The target is the archaeal large ribosomal subunit protein eL30.

Target sequence: MNINKAIRVAIDTGKVYMGSEETLNALINRKIKLAIVADNCLADKKADLKKFANLNKIHIFEFKGTSMELGAICGRPHVVAMLGIVESGDSDIFELGRRKE

Starting minibinder sequence: SFAEEYERYQENFLSVAKENSDEISEGYKRRLAEGFEEVLRKDPSAIEAARRMIERAKRSDSEMVRYFGRAMERILRRLERER

The two are predicted to dock like this:
């Protein structure tokens, strides 16, 4: 699975919230099926994400890279610390929510 | 500052784009162009950093990076004419 491509396809063909505020708000409103968080996400934001994701039984995928890298993957000229996936579209992004051994 | 952060972002972006050059979508290109324009409209102090990155990108050995350099240059020239 090419994670970076899956993210781009999900944004192009599905429904994805980009950014910490947008993702956390959507998660609180039970719209999110998968959360993705950058390695350097601010600690208080990551704690909120974990809290609400646990309450709603939402998987958090920890992206192995900085918010700068995630922003570039998304086609944004700024950092992106979180993504909230609602619909996968043509992507296989929800495979990130499956447990691996 | 924003200008320094933007230079670091652009260096990182070039690296990521080079590694992920297959099939950059039209949606991606549109999002990047729109975001680039918005950033420069909100903070004109970043224009010189953007110009330096554009010239560097245009000389890259990566066709994808050269494409982004030319696209960003067109936007910057339009913004400069409006000033």
């Amino acid at each position: 699975m090419n994670i970076n491509k899956a993210i781009r396809v999900a944004i192009d063909t599905g429904k994805v919230y980009m950014g910490s505020e947008e993702t956390l708000n959507a998660l609180i409103n039970r719209k999110i099926k998968l959360a993705i968080v950058a390695d350097n996400c601010l600690a208080d934001k990551k704690a909120d994400l974990k809290k609400f994701a646990n309450l709603n039984k939402i998987h958090i995928f920890e992206f192995k890279g900085t918010s700068m890298e995630l922003g570039a993957i998304c086609g944004r000229p700024h950092v992106v610390a979180m993504l909230g996936i609602v619909e996968s579209g043509d992507s296989d992004i929800f495979e990130l929510g499956r447990r691996k051994e | 500052s924003f200008a320094e952060e933007y230079e670091r972002y652009q260096e990182n972006f070039l690296s990521v784009a080079k590694e992920n050059s297959d099939e950059i979508s039209e949606g991606y290109k549109r999002r990047l162009a729109e975001g680039f324009e918005e950033v420069l409209r909100k903070d004109p102090s970043a224009i010189e950093a953007a110009r330096r990155m554009i010239e560097r990108a245009k000389r890259s050995d990566s066709e994808m990076v050269r494409y982004f350099g030319r696209a960003m240059e067109r936007i910057l020239r339009r913004l400069e004419r409006e000033r």

All structures and changes in binding are computed predictions, with no measurement to confirm them.

## Variant 1: Y28F

The starting design is the first baseline. Its Tyr28, on helix 2, lies against target Arg8 and Ala72 through Gly75, and hydrogen-bonds to the Ala72 backbone. In summary, Y28F is a predicted setback, and the baseline stays. No reliable binding mode emerges. Phenylalanine lacks only the hydroxyl, so the starting interface may depend on that hydrogen bond.

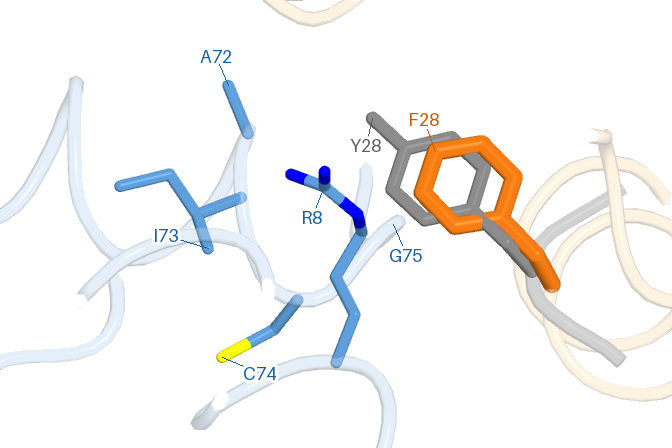
Y28F beside target Arg8 and Ala72 through Gly75, with the old side chain gray, the new one orange and target residues blue. Each close-up shows one of several predicted models, with close polar atoms joined by dashes; the description keeps to bonds found in a majority of the models.

## Variant 2: V39M

Binder Val39, on helix 2, only grazes target Pro77. V39M leaves predicted binding on par with the baseline and is not kept. Methionine rests more fully on Pro77, while binder Tyr28 loses its packing against target Ala72, so gain and loss may cancel.

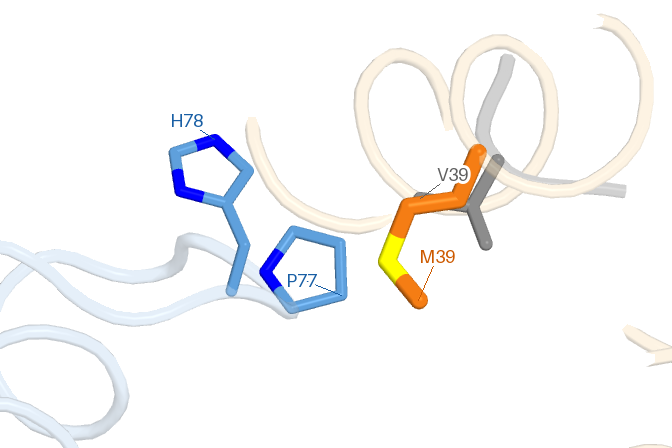
V39M beside target Pro77 and His78.

## Variant 3: R31V+F36L

On binder helix 2, Arg31 touches target Ile11, forms a salt bridge with Asp12 and hydrogen-bonds to the Cys74 backbone. Binder Phe36 brushes target Pro77. The R31V+F36L variant shows poorer predicted binding and is set aside. Its placement is uncertain. Valine has neither the reach nor the charge of arginine, a plausible cause, although the two replacements are not separated.

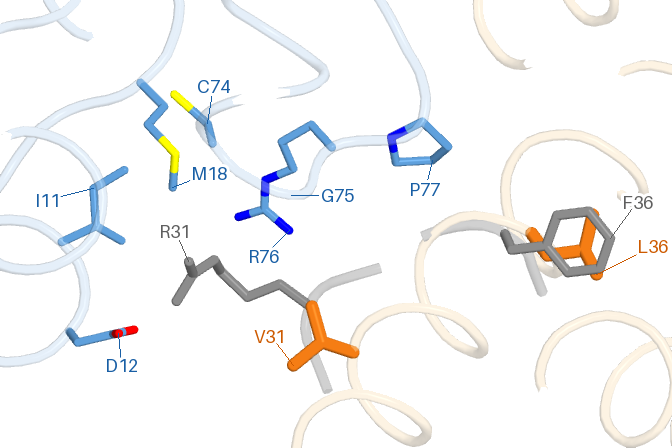
R31V+F36L laid onto the baseline pose, near target Ile11, Asp12, Cys74 and Pro77.

## Variant 4: Y28R

Y28R puts a flexible cation in place of the binder ring that meets target Arg8 and Ala72 through Gly75. The computed binding outlook is negative, and the baseline holds. No dependable complex is modelled. Losing the flat ring and bringing a positive charge near target Arg8 could both contribute.

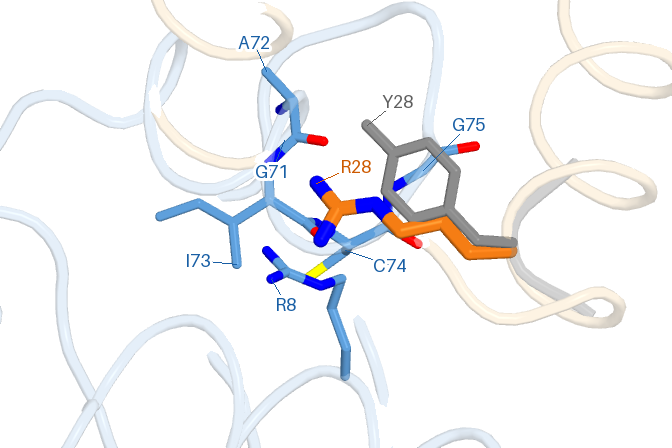
Y28R laid onto the baseline pose, near target Arg8 and Gly71 through Gly75.

## Variant 5: S25R

Ser25, in the binder loop before helix 2, hydrogen-bonds to target Asp12. For the S25R variant, binding is expected to deteriorate, so serine stays. The new contacts cannot be assigned with confidence. Arginine could in principle pair with aspartate, but it may be too long for a spot where a short hydroxyl already reaches.

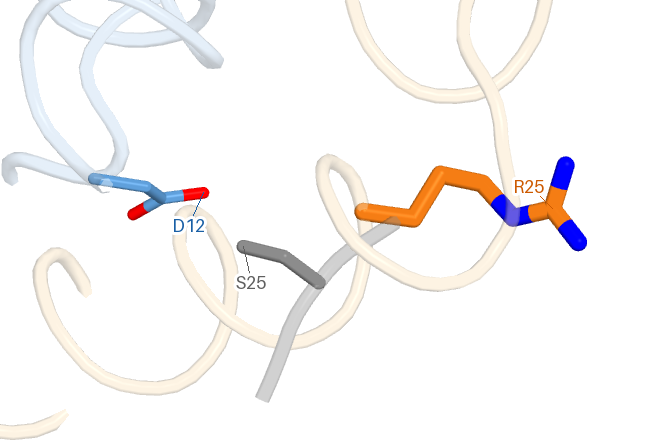
S25R laid onto the baseline pose, near target Asp12.

## Variant 6: Y9S+Y28F

Binder Tyr9, on helix 1, spans target Met68, Ala72 and Arg76 through His78, and hydrogen-bonds to the Arg76 backbone. Binder Tyr28 makes a similar bond to target Ala72. Relative to the baseline, Y9S+Y28F is predicted to bind worse and is dropped. No convincing arrangement is found, perhaps because this interface cannot spare two hydrogen bonds and a broad ring.

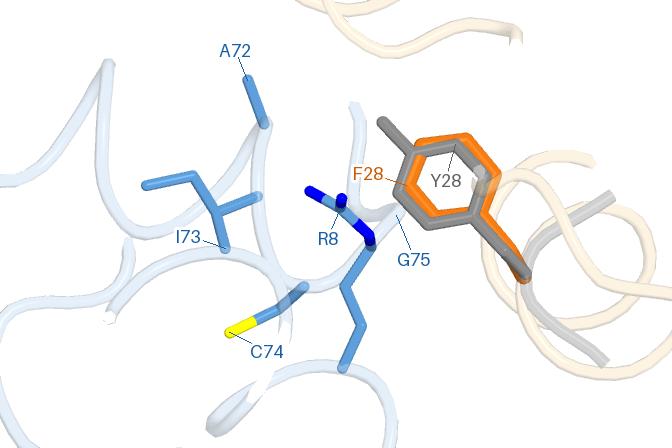
The Y28F replacement beside target Arg8 and Ala72 through Gly75.

## Variant 7: Y28L

Y28L offers a branched aliphatic group where the binder's tyrosine meets target Arg8 and Ala72 through Gly75. The prediction amounts to a setback, leaving the baseline in place. The bound geometry is unresolved. Leucine lacks both ring and hydroxyl, which suggests that hydrophobicity alone is insufficient here.

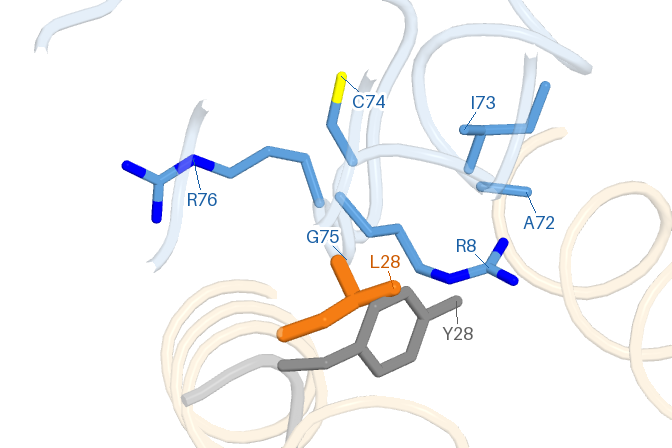
Y28L laid onto the baseline pose, near target Arg8 and Ala72 through Arg76.

## Variant 8: L32A

Binder Leu32, on helix 2, presses against Gly75 and Pro77 in a target loop and shares a backbone-to-backbone hydrogen bond with Gly75. With L32A, binding is predicted to be far tighter, and this variant becomes the baseline.

Ala32 keeps the hydrogen bond but gives up the packing, and the contacts of helix 1 rearrange. Binder Phe13 gains contact with target Gly75 and Arg76, and binder Gln10 bonds to the Pro77 backbone, while binder Tyr9 releases Arg76 and Pro77. Leucine may have acted as a wedge, with the smaller alanine letting the target loop settle against both helices.

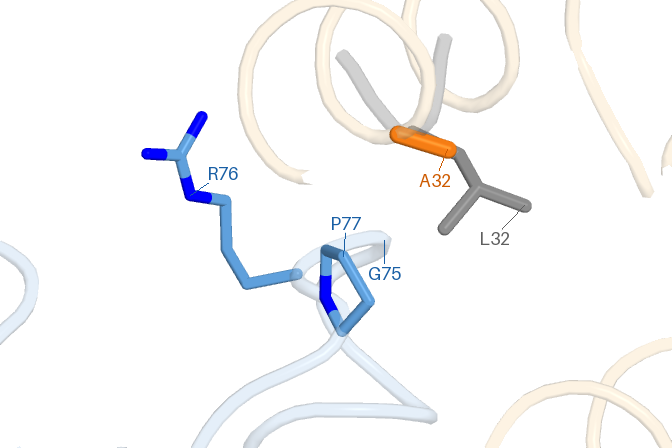
L32A beside target Gly75, Arg76 and Pro77.

## Variant 9: S15R+Y28F

Binder Ser15, on helix 1, has no lasting contact with the target. Binder Tyr28 now touches target Arg8, Cys74 and Gly75 and still bonds to the Ala72 backbone. The S15R+Y28F variant shows better predicted binding, and both replacements are carried forward.

Arg15 forms a salt bridge with target Glu69, Phe28 keeps the ring contacts without the hydrogen bond, and binder Arg31 gains contact with target Met18. Y28F alone was unfavorable in the starting design. The new charge pair may outweigh its cost, or the Ala32 interface may need the hydroxyl less.

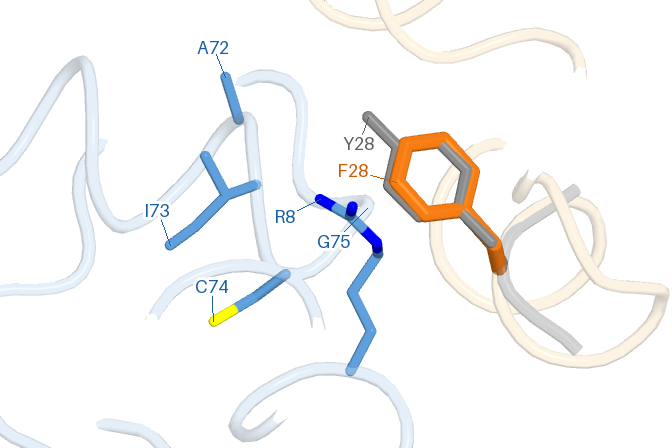
The Y28F replacement beside target Arg8 and Ala72 through Gly75.

## Variant 10: Y9S+Q10L

In this baseline, binder Tyr9 touches target Met68 and Val79, and binder Gln10 bonds to the backbone of target Pro77. The computed binding outlook for Y9S+Q10L is positive, and the pair joins the baseline.

Ser9 still meets Met68, Leu10 only skims Pro77, and binder Asn12 gains a hydrogen bond to target Glu69. Binder Glu34 and Glu38 lose their salt bridges to target Arg76, and binder Phe36 loses its packing against Pro77. These contacts do not readily explain the gain.

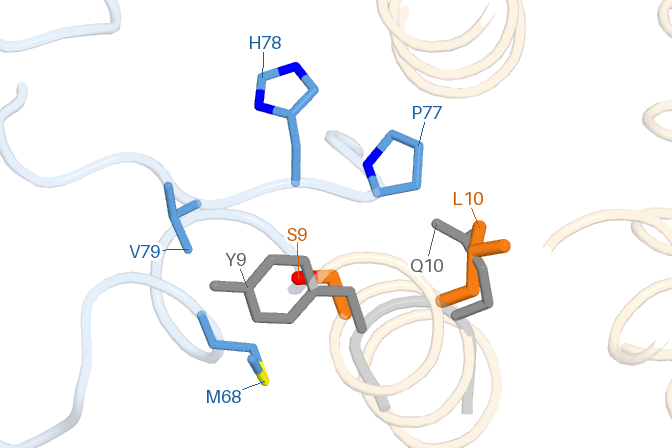
Y9S+Q10L beside target Met68, Pro77, His78 and Val79.

## Variant 11: G27K

Binder Gly27, on helix 2, makes marginal contact with target Asp12. For the G27K variant, binding is expected to remain about the same, and glycine stays. Lysine lies along Asp12 and bonds to its backbone, but binder Asn12 loses its bond to target Glu69, possibly an even trade.

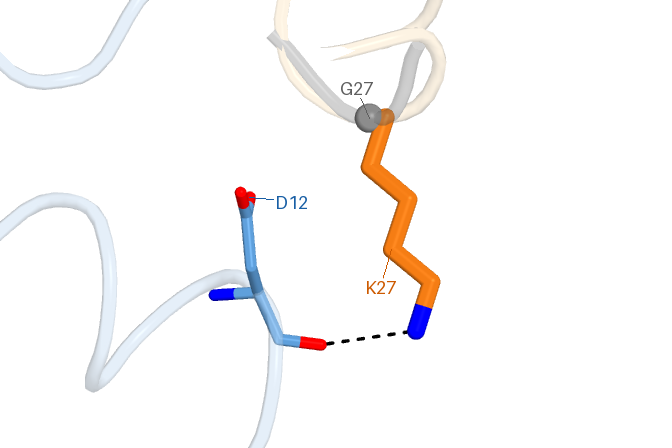
G27K beside target Asp12.

## Variant 12: R8G+R31N

Binder Arg8, on helix 1, rests on target Met68. Binder Arg31 touches target Ile11 and Met18, pairs with Asp12, and hydrogen-bonds to Cys74 and Arg76. Relative to the baseline, R8G+R31N is predicted to bind far worse and is discarded.

Gly8 scarcely reaches Met68. Asn31 keeps both hydrogen bonds and meets target Gly75, but loses Ile11, Met18 and Asp12. Binder Glu34 and Glu38 regain target Arg76 without rescuing the result. The lost reach of Arg31 is a likely cause, though glycine may also destabilize helix 1.

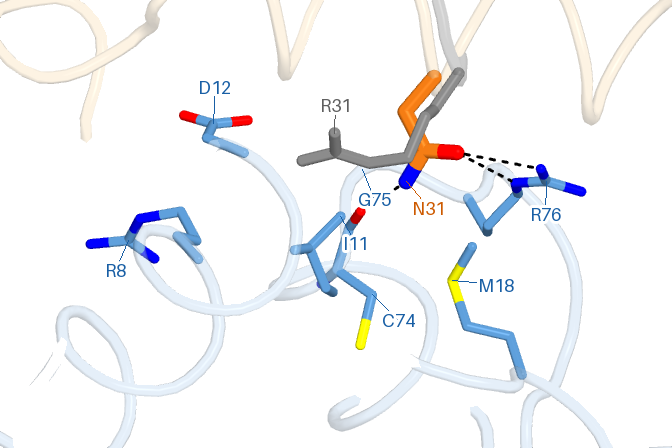
The R31N replacement near target Ile11, Asp12, Met18 and Cys74 through Arg76.

## Variant 13: R31A+G35A

Binder Arg31 links target Ile11, Asp12 and Met18 with Cys74 and Arg76. One helical turn along, binder Gly35 lightly touches target Arg76 through His78. In sum, R31A+G35A is a large predicted setback, and the baseline is retained. No trustworthy placement results. Ala31 cannot form the salt bridge, and a methyl at position 35 might crowd the target loop, but their shares are unknown.

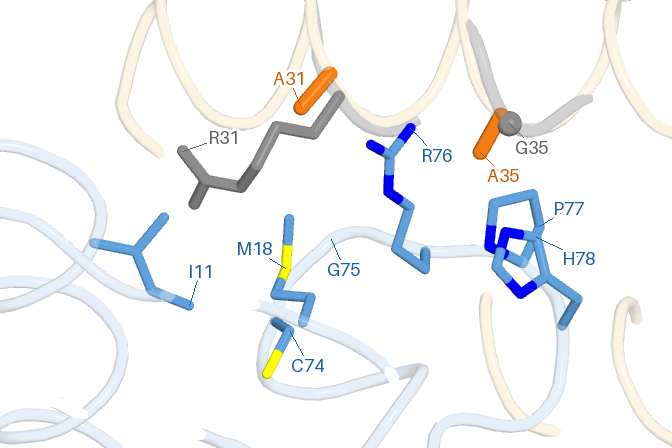
R31A+G35A laid onto the baseline pose, near target Ile11, Met18 and Cys74 through His78.

## Variant 14: R8K

R8K replaces the binder arginine lying against target Met68. Modelled binding is on par with the baseline, which keeps arginine. Lysine makes the same contact, presumably through its similar aliphatic stem, although binder Asn12 loses its bond to target Glu69.

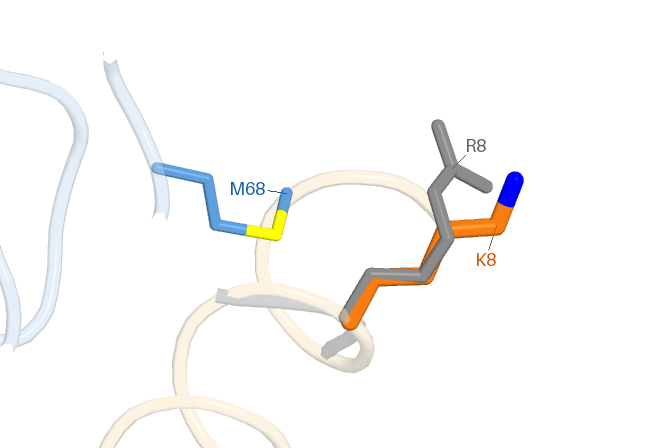
R8K beside target Met68.

## Variant 15: Y6L+S25K

Binder Tyr6, on helix 1, grazes target Pro77, and binder Ser25 bonds to target Asp12. The Y6L+S25K variant shows much poorer predicted binding and is not adopted. Its position on the target is uncertain. As with S25R, a long cation may fit the loop badly, though losing the Tyr6 ring could also matter.

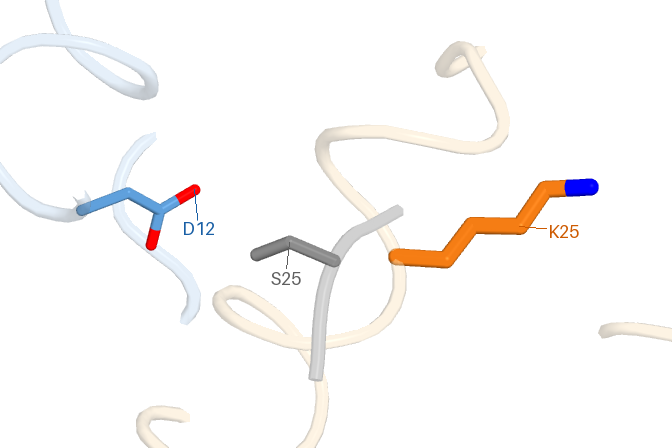
The S25K replacement laid onto the baseline pose, near target Asp12.

## Variant 16: F13N

Binder Phe13, on helix 1, covers target Gly75, Arg76 and Pro77. The predicted binding outlook for F13N is strongly negative, so phenylalanine stays. Asparagine makes only glancing contact there. Binder Tyr6 and Ser9 now lean on Pro77, while binder Ser9 and Asn12 leave target Met68. A small polar amide apparently cannot replace the broad nonpolar face against this loop.

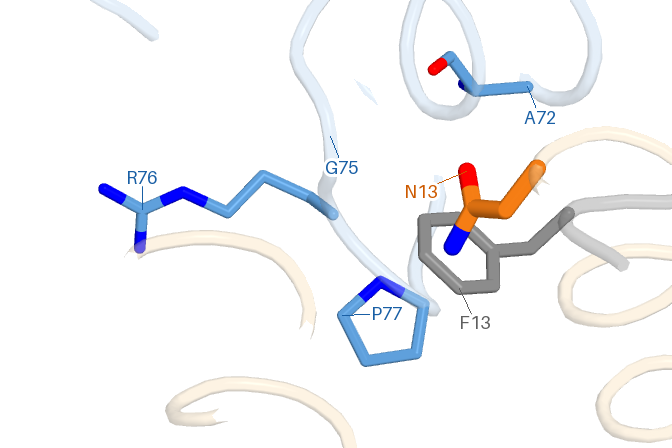
F13N beside target Ala72 and Gly75 through Pro77.

## Variant 17: M72F

Binder Met72, on helix 4, has no consistent contact with the target. The M72F variant is expected to improve binding, and it becomes the baseline. Phe72 reaches target Pro77, binder Tyr6 bonds to the Pro77 backbone, and binder Arg31 adds packing against target Arg76. Aromatic faces pair well with proline rings, which may account for the gain.

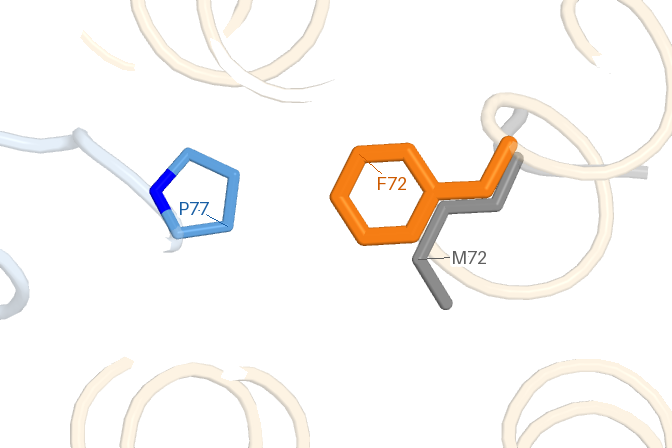
M72F beside target Pro77.

## Variant 18: F13Y+E23R

Binder Phe13 now covers target Ala72 and Gly75 through Pro77. Glu23, in the binder loop, touches target Lys5 and forms a salt bridge with target Arg8. Relative to the baseline, F13Y+E23R is predicted to bind far worse and is rejected.

Tyr13 keeps the ring contacts and adds a bond to the Gly75 backbone, whereas Arg23 puts a like charge beside target Arg8. Binder Arg31 also loses target Arg76, and binder Arg8 loses target Met68. Repulsion is the simplest explanation, but a cost from the added hydroxyl cannot be excluded.

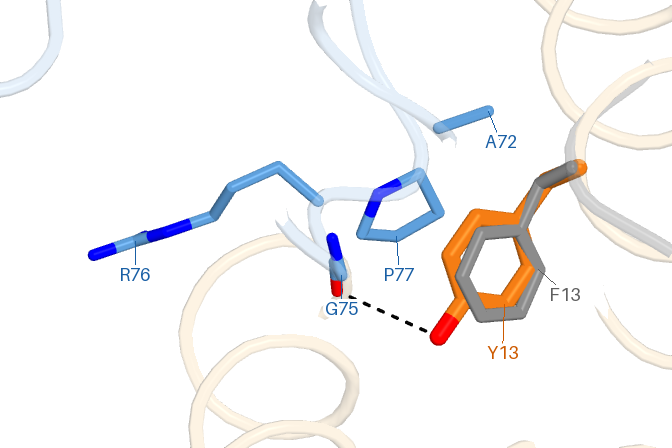
The F13Y replacement beside target Ala72 and Gly75 through Pro77.

## The final design

The best design is variant 17, which carries Y9S+Q10L+S15R+Y28F+L32A+M72F and is predicted to bind far better than the start.

Final sequence: SFAEEYERSLENFLRVAKENSDEISEGFKRRAAEGFEEVLRKDPSAIEAARRMIERAKRSDSEMVRYFGRAFERILRRLERER

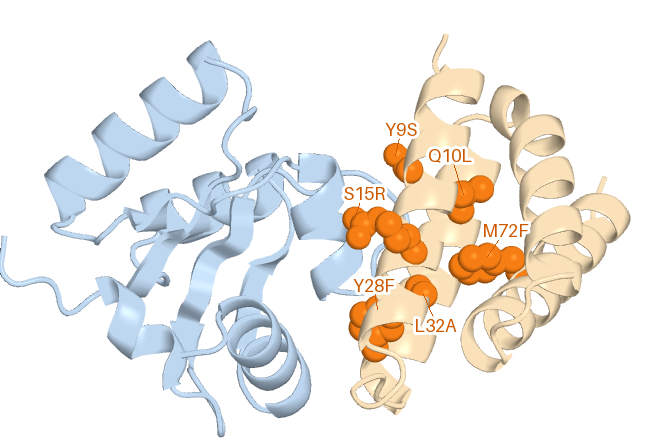
The final complex, with the target pale blue, the binder pale orange and side chains that differ from the start as orange spheres.

## What the target wants

The predictions favor aromatic rings around the target loop from Gly75 to His78: binder Phe13 across it, Phe28 at its Gly75 end and Phe72 against Pro77. Binder position 32 does best small, with alanine preserving the backbone hydrogen bond to target Gly75.

Around this center, they favor matched polar groups. Binder Arg31 and the short Ser25 engage target Asp12, binder Glu23 pairs with target Arg8, and binder Arg15 pairs with target Glu69. Support for these three charged binder residues comes only from modelled contacts and paired replacements.

The predictions disfavor leucine's bulk at binder position 32, a small polar residue at 13 and long cations at 25, and probably also a shortened side chain at 31 or a positive charge at 23. Position 28 is best kept aromatic, and loss of its hydroxyl is seen to be tolerated only alongside Ala32 and Arg15. Extra contact from Lys27 or Met39 on the binder brings no predicted benefit.